Mutating a minibinder against an Acidianus PaREP1 family protein

The binder covered a largely helical surface of a PaREP1 family protein from Acidianus, where exposed aromatic side chains lay among charged residues, with a loop and the end of the chain nearby. All structures and binding outcomes described here were computed, not measured.

Target sequence: MTSIDIPEGIYLELKKKSEISNKPIEDILTDIVLSTLNTEEEIRVLQSLSYEMEKRGDLLEEKGDLVSAGEAYWKSLSFILKAIGLRLGFEISTYQDYFSIIDYLSYKTGRNSLIVDFLNSEKLHGEFHPRPQDDNSFTIRRSHLKTLLTVLRQMITQTEITY

Starting binder, 89 residues: GEEEELEEIKTSFEKIYEYLKDDFTDADGVALAKDFKDLYKLSIESGDPDEIDRAFRAVFRKYRPFFKKHRKAKRAILGFLALVLKRFN

Structure prediction before any mutation:
């Protein structure tokens, strides 16, 4: 975690954007920075953000904050899938696009387990699907998420994903 | 068997092409429509899923700005590629 001082006028505009979009200021800043990058830079930063969000998820889970941990883990997955999408020439812009990418990857690799891992992983994301979470349910979902992250990170470095 | 799979791909292509006819009306859309027909032909003629996959990915990259504006076309064509690749599993 790092911090910076910004002018009040800039903070107020970020806060306004945050309120309009119903997104944290952190997410607004992330979107702005990513929009300034070329494709290769964006892919590299998305991979880095994926690792950072996974670590944040680990820390939040250790503290027992399973709701926040689940959201951090979901962000980790969403960032790596966006990176893969960019390599394919396919920009993820809606929630349905994550399913489309996973379907494609499962048939491309012959790995139906990608679908199962994704369906469990999305249960960590409560924004659109309120869910009860307990330690056992969360552990199962996080295990699928970790498996999926490992596979996706290997895929993005392989020749068959890149041209 | 193979006749049924190819008929499914043909039917899916025809449905998607009709579904996207309005998206294909501007200049970039006309060009994409031609490339999508070529991808369909490749999909039924090629026995090499990697060749098919590479050709679709090239089209996704070529028309990236179009797909940002036409999100249903993006989803439909990726779904078609997934259907085509399913044959090789």
């Amino acid at each position: 975690m790092t911090s910076i001082d910004i002018p009040e006028g800039i903070y107020l505009e970020l806060k306004k954007k945050s309120e309009i979009s119903n997104k944290p200021i952190e997410d607004i800043l992330t979107d702005i920075v990513l929009s300034t990058l070329n494709t290769e830079e964006e892919i590299r930063v998305l991979q880095s953000l994926s690792y950072e969000m996974e670590k944040r998820g680990d820390l939040l889970e250790e503290k027992g904050d399973l709701v926040s941990a689940g959201e951090a883990y979901w962000k980790s997955l969403s960032f790596i899938l966006k990176a893969i999408g960019l390599r394919l020439g396919f920009e993820i812009s809606t929630y349905q696009d994550y399913f489309s990418i996973i379907d494609y990857l499962s048939y491309k690799t012959g790995r139906n387990s990608l679908i199962v891992d994704f369906l469990n992983s999305e249960k960590l994301h409560g924004e659109f699907h309120p869910r009860p979470q307990d330690d056992n349910s969360f552990t199962i979902r996080r295990s699928h998420l970790k498996t999926l992250l490992t596979v996706l990170r290997q895929m993005i470095t392989q020749t068959e994903i890149t041209y | 068997g193979e006749e049924e799979e190819l008929e499914e791909i043909k039917t899916s292509f025809e449905k998607i092409y009709e579904y996207l006819k309005d998206d294909f009306t501007d200049a970039d859309g006309v060009a994409l429509a031609k490339d999508f027909k070529d991808l369909y032909k490749l999909s039924i003629e090629s026995g090499d899923p990697d060749e098919i996959d590479r050709a679709f990915r090239a089209v996704f990259r070529k028309y990236r700005p179009f797909f940002k504006k036409h999100r249903k076309a993006k989803r439909a064509i990726l779904g078609f590629l997934a259907l085509v690749l399913k044959r090789f599993n």

The binder made contact mainly through its third and fourth helices. On the fourth, L78, L81, A82 and L85 gathered around target Y104, K74 reached target F90 and D97, and K86 lay against target Y107, as far along as the binder's terminal N89. On the third, D53 engaged target Y104 and K108, while R57 and R61 met the target's tail. This design was the first baseline, and a mutant replaced the baseline only if it was predicted to bind better.

R61K with K68L left predicted affinity about the same. On the binder's third helix, lysine 61 rested on target Y163 as arginine had, and leucine 68 packed against target E91, which lysine had only grazed. Binder R64 lost its hydrogen bond to target T39. These small changes may have offset each other, and neither mutation was kept.

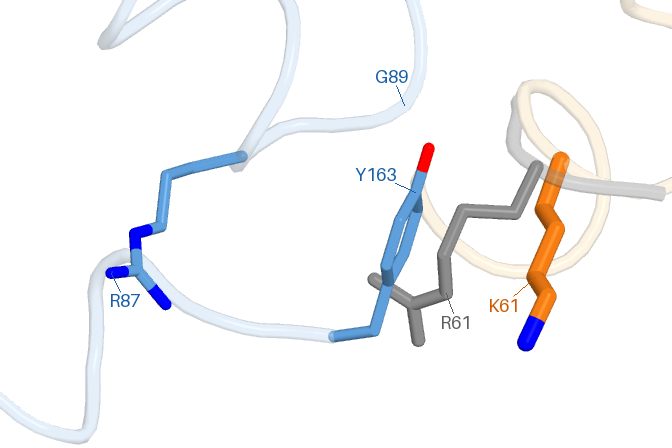
R61K near target R87, G89 and Y163, with the old side chain gray, the new one orange and target residues blue. The close-ups each come from a single predicted structure, whose polar contacts are dashed; the description keeps to bonds found in a majority of the models.

A82L with K86W was predicted to diminish binding. These fourth-helix positions had touched target Y104 and Y107, respectively, but the mutant could not be placed reliably on the target. Both side chains grew, so crowding was a plausible cause, though the pair did not reveal which was responsible.

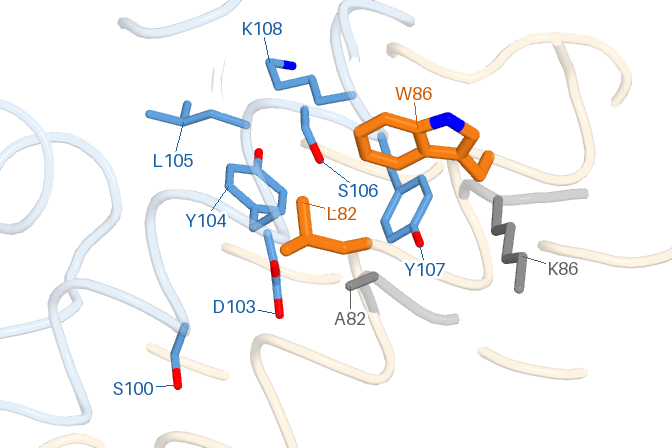
A82L and K86W laid onto the baseline's pose, near target Y104, Y107 and K108.

N89V made no real difference to the modelled interface and was not adopted. The binder's last residue exchanged a hydrogen bond to the backbone of target Y107 for packing against that residue, and the bond from binder R64 to target T39 again disappeared. A small nonpolar contact apparently could stand in for the polar one.

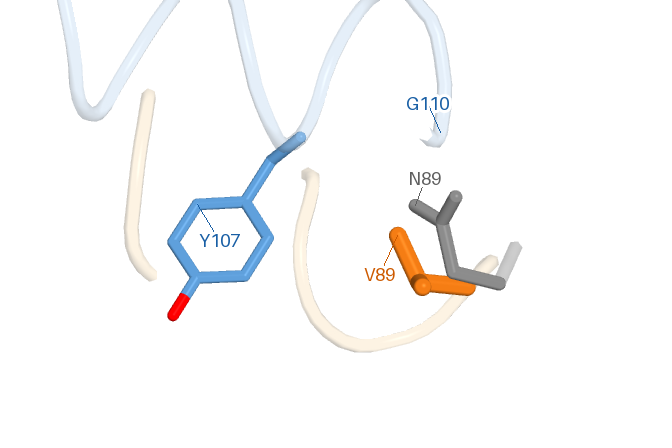
N89V beside target Y107 and G110.

With K74M, predicted affinity rose, and this mutant became the baseline. The fourth-helix lysine had packed on target F90, hydrogen-bonded to target S93 and the E91 backbone, and formed a salt bridge with target D97. Methionine packed on F90 and D97, while binder R71 picked up the salt bridge and the backbone bond. Binder F60 also reached F90, although binder R61 and R64 lost their contacts with target Y163 and T39. The gain probably came from putting a flexible, nonpolar chain against the aromatic ring while a neighbor took over polar duties.

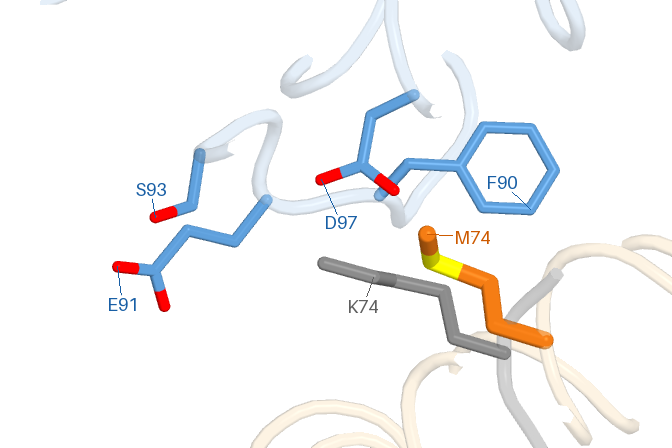
K74M among target F90, E91, S93 and D97.

K86F alone made predicted affinity fall sharply. Lysine had lain against target Y107, and with phenylalanine there was no dependable bound arrangement. Together with the earlier tryptophan mutant, this suggested that a rigid ring suits the position less well than a flexible, charged chain, even beside a tyrosine.

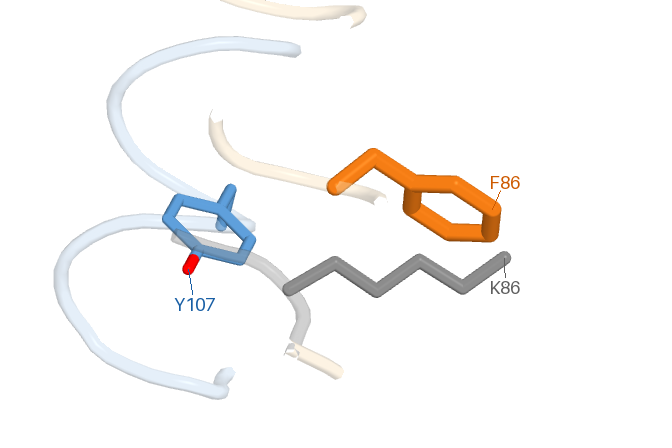
K86F next to target Y107.

The modelled interface deteriorated under M74I with N89K. Methionine's packing on target F90 and D97 and asparagine's bond to the target Y107 backbone gave way to an uncertain placement. Branched isoleucine may have fitted less well than methionine, or the new lysine may have been unwelcome near target K108; the two effects could not be separated.

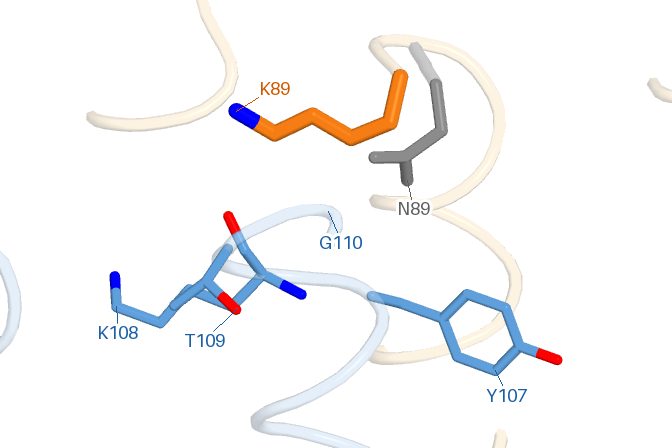
N89K near target Y107, K108, T109 and G110.

D50S with L81N lowered predicted affinity. Binder position 50, on the third helix, had no stable contact before or after. Asparagine 81 still touched target Y104, and binder R61 and R75 gained packing on target G89 and S100. The likeliest cost was putting a polar amide against a ring that leucine had covered, although an indirect effect of D50S remained possible.

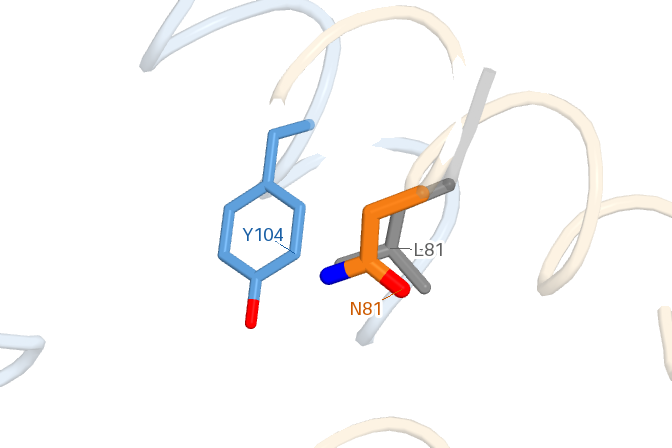
L81N against target Y104.

N89I was also predicted to weaken binding. Asparagine had bonded to the target Y107 backbone, whereas the isoleucine mutant had no clear position on the target. Valine had been tolerated on the earlier baseline, so losing that bond was an incomplete explanation; the extra bulk or the changed background may have mattered.

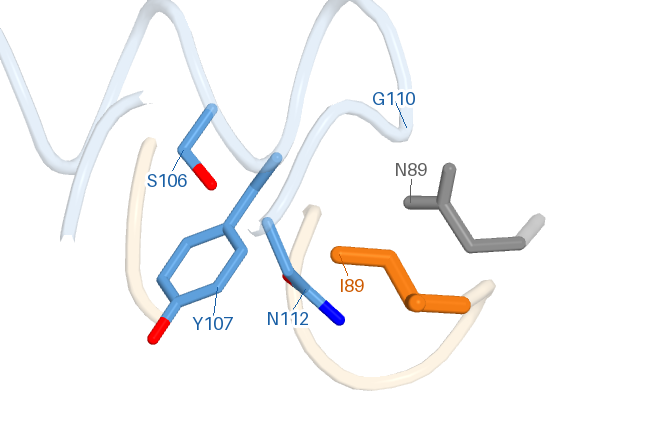
N89I near target S106, Y107, G110 and N112.

L81F with L85I brought a steep fall in predicted affinity. Both binder leucines had packed on target Y104, with L85 also reaching target Y107 and K108, and the mutant could not be positioned with confidence. A larger ring or a branch close to the backbone could each have disturbed this fit.

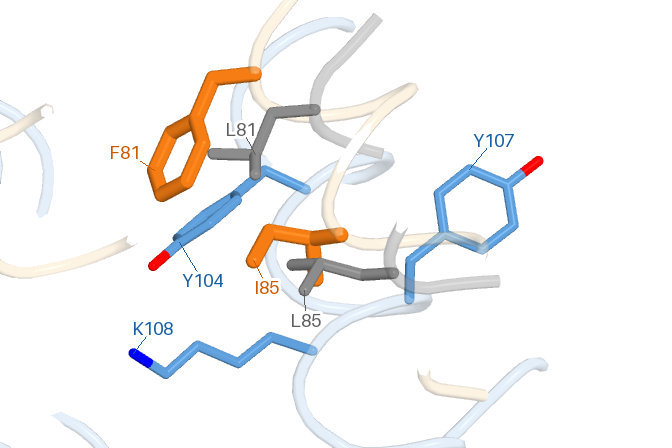
L81F and L85I beside target Y104, Y107 and K108.

R71P with L78F was predicted to boost binding, and both were carried into the baseline. Leucine 78 had touched target F90, S100 and Y104; phenylalanine kept those partners and extended to target L88 and I101. Proline 71, at the start of the fourth helix, gave up arginine's interactions with target E91 and D97. Elsewhere, binder R61 regained target Y163 and binder R75 moved from target Q96 to a hydrogen bond with S93, while binder F60 and M74 left target F90 and D97, respectively. Fuller occupation of a hydrophobic hollow was an attractive explanation, but proline may also have helped shape the helix start, and neither mutation was tested alone.

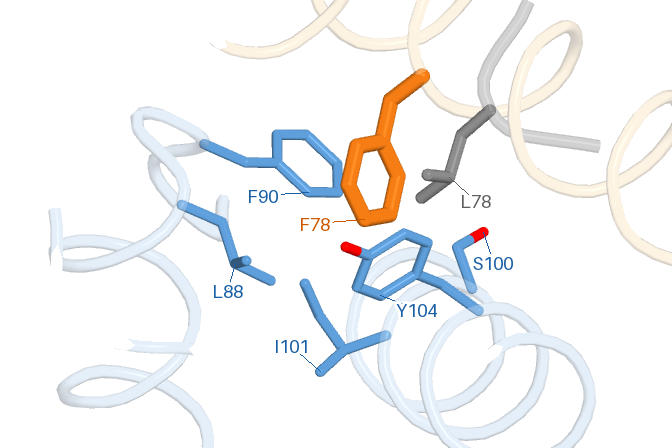
L78F among target L88, F90, S100, I101 and Y104.

After F78Y with L81F, the modelled interface deteriorated badly. The baseline had F78 in the hollow and L81 on target Y104, but no convincing complex emerged for the mutant. Burying a tyrosine hydroxyl near target L88 and I101 could have been costly, though L81F had already appeared in another large decline.

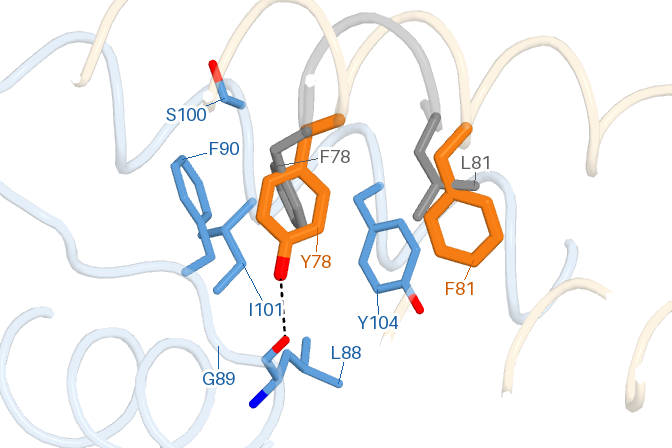
F78Y and L81F near target L88, F90, I101 and Y104.

Predicted affinity dropped heavily for A82P with N89Q. Proline still touched target Y104, and glutamine kept the packing on target Y107 but lost asparagine's backbone bond. Binder R64 recovered its bond to target T39. These modest shifts hardly explained the size of the drop. Proline within the fourth helix, where it removes a backbone hydrogen bond and favors a kink, was the stronger suspect.

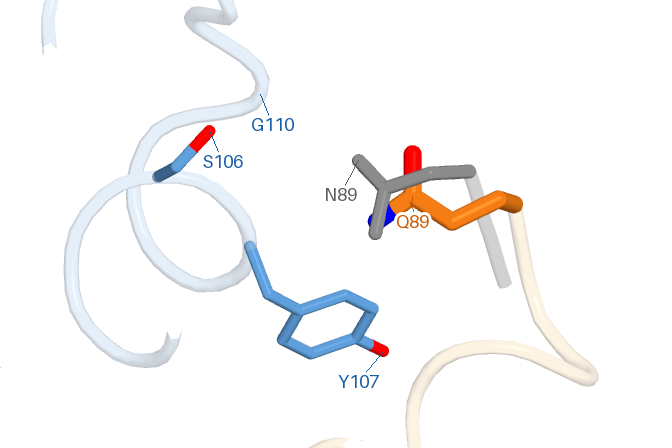
N89Q beside target S106, Y107 and G110.

R57L with L81F was predicted to diminish binding greatly, and its placement was unreliable. Arginine had packed on target L88 and bonded to the backbone of target E160, I161 and T162. Leucine would remove a positive charge near target K108 but could not make those bonds. Because L81F again altered the residue facing target Y104, the cost of R57L itself stayed unknown.

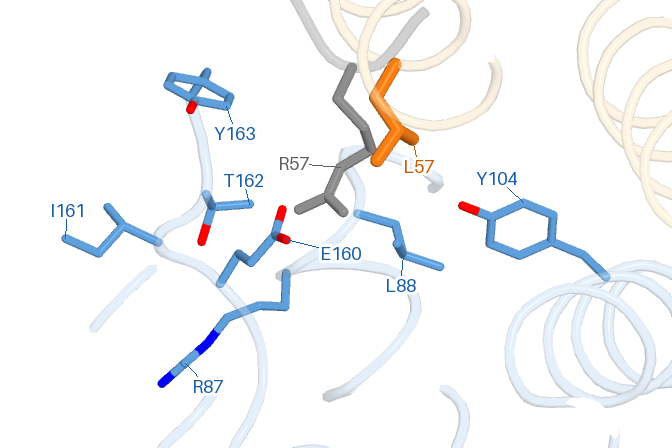
R57L near target L88, Y104 and the stretch from E160 to Y163.

K68Q with L81Q sent predicted affinity far down. Glutamine 68 lost the salt bridge that lysine now made with target E91, and glutamine 81 put a polar group against target Y104. Binder P49 and D50 gained contacts with target Y107, while binder R57 and R61 loosened their hold on the target's tail, suggesting a shifted binder. The result echoed the L81N mutant, although the lost salt bridge may have contributed.

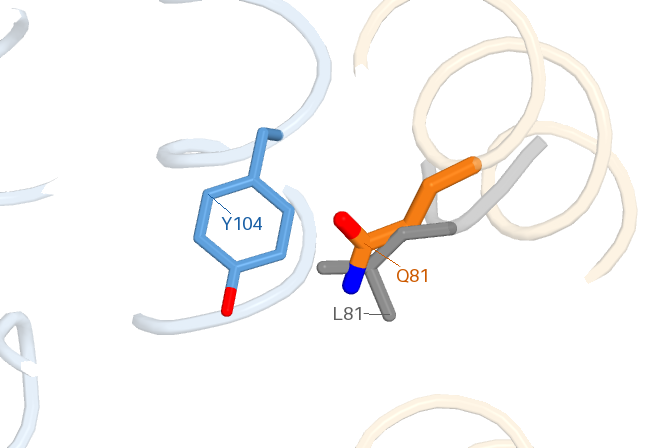
L81Q against target Y104.

The modelled interface improved with F60L and G79N, which together formed the next baseline. On the third helix, phenylalanine 60 had only brushed target L88, whereas leucine settled against target G89. On the fourth, glycine 79 had made no lasting contact, and asparagine added a hydrogen bond to target S100. Binder R64 bonded to target T39, and binder M74 gained packing on target E91. A closer fit at the loop, the new polar contact and a steadier helix without glycine could all have played a part.

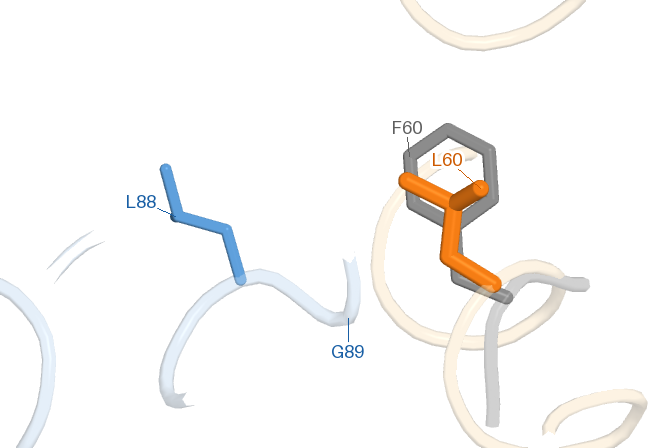
F60L beside target L88 and G89.

I16V with E18D reduced predicted affinity. Both positions lay on the binder's first helix, with no steady target contact in either form, and the only interface loss was the bond from binder R64 to target T39. The contacts explained little; both new residues favor helices less, so an effect on the fold was possible.

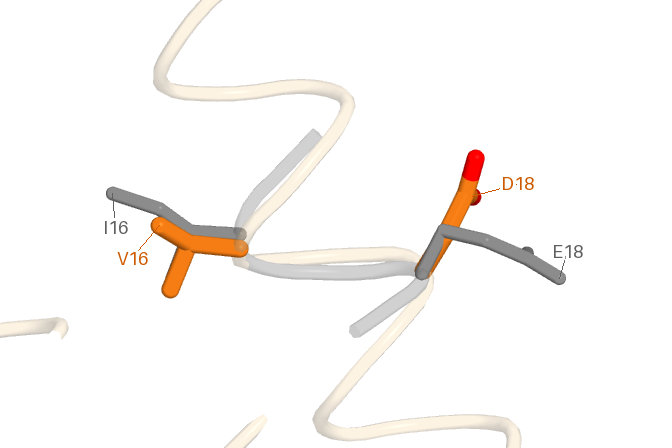
I16V and E18D, with no target residue close enough to be drawn.

D28E left predicted affinity essentially unchanged and was not retained. This second-helix position kept its charge and stayed clear of the target, consistent with a neutral result.

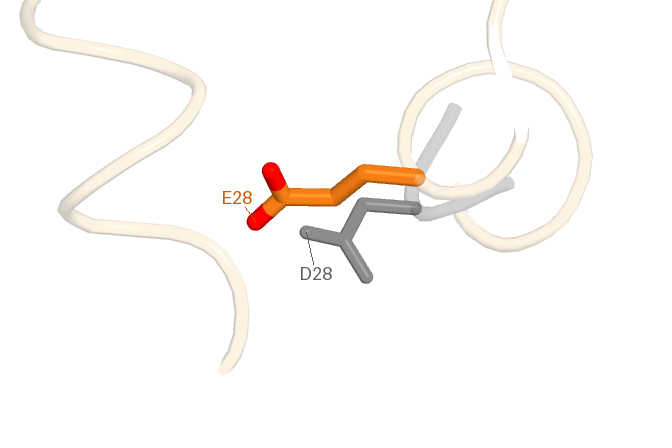
D28E, with no target residue close enough to be drawn.

With F78Q and N89Y, predicted affinity fell a long way, and the bound arrangement became uncertain. Binder F78 had filled the hollow beside target F90 and Y104, and binder N89 had bonded to and packed on target Y107. Exchanging the buried ring for an amide was probably costly, but the bulky terminal tyrosine may have shared the blame.

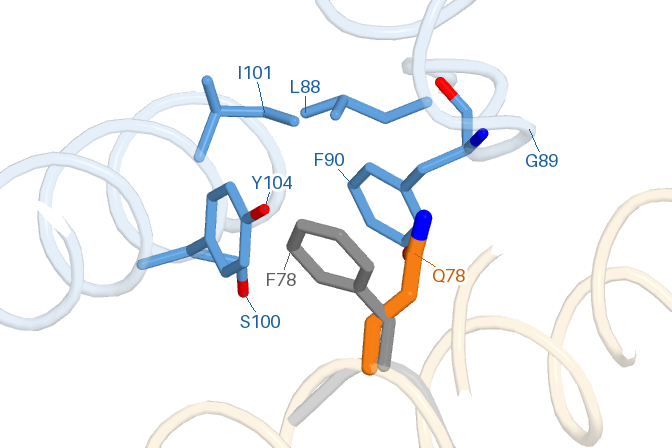
F78Q laid onto the baseline's pose, among target L88, F90, S100, I101 and Y104.

The best design carried F60L, R71P, K74M, L78F and G79N. It had a confidently modelled interface and was predicted to bind far better than the starting binder.

Final binder: GEEEELEEIKTSFEKIYEYLKDDFTDADGVALAKDFKDLYKLSIESGDPDEIDRAFRAVLRKYRPFFKKHPKAMRAIFNFLALVLKRFN

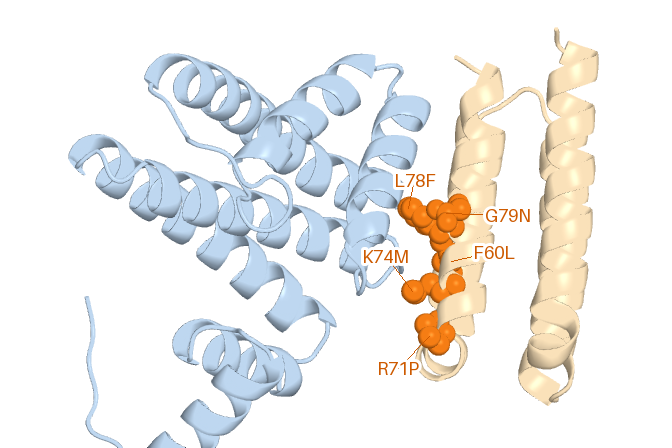
The final complex, with the target pale blue, the binder pale orange and side chains that differ from the start shown as orange spheres.

The predictions favored a nonpolar center on this target: phenylalanine at binder position 78 in the hollow formed by target L88, F90, S100, I101 and Y104, methionine at 74 against target F90, and L81, A82 and L85 around target Y104. Leucine at 60 fitted against target G89. Around that center they favored polar partners, with binder D53 meeting target Y104 and K108, N79 meeting target S100, K68 and R75 pairing with target E91 and D97, and N89 bonding to the target Y107 backbone. Binder R57 and R61 covered target Y163, and flexible K86 suited target Y107.

The predictions disfavored aromatic rings at binder position 86 and isoleucine at 89, and single mutations supported both cautions. Paired mutations argued, less directly, against added polarity at 78, amides or phenylalanine at 81, and enlarging A82 or replacing it with proline. Extra hydrophobic bulk appeared useful where the target offered a hollow, while the positions along its exposed tyrosines seemed to need their existing size and shape.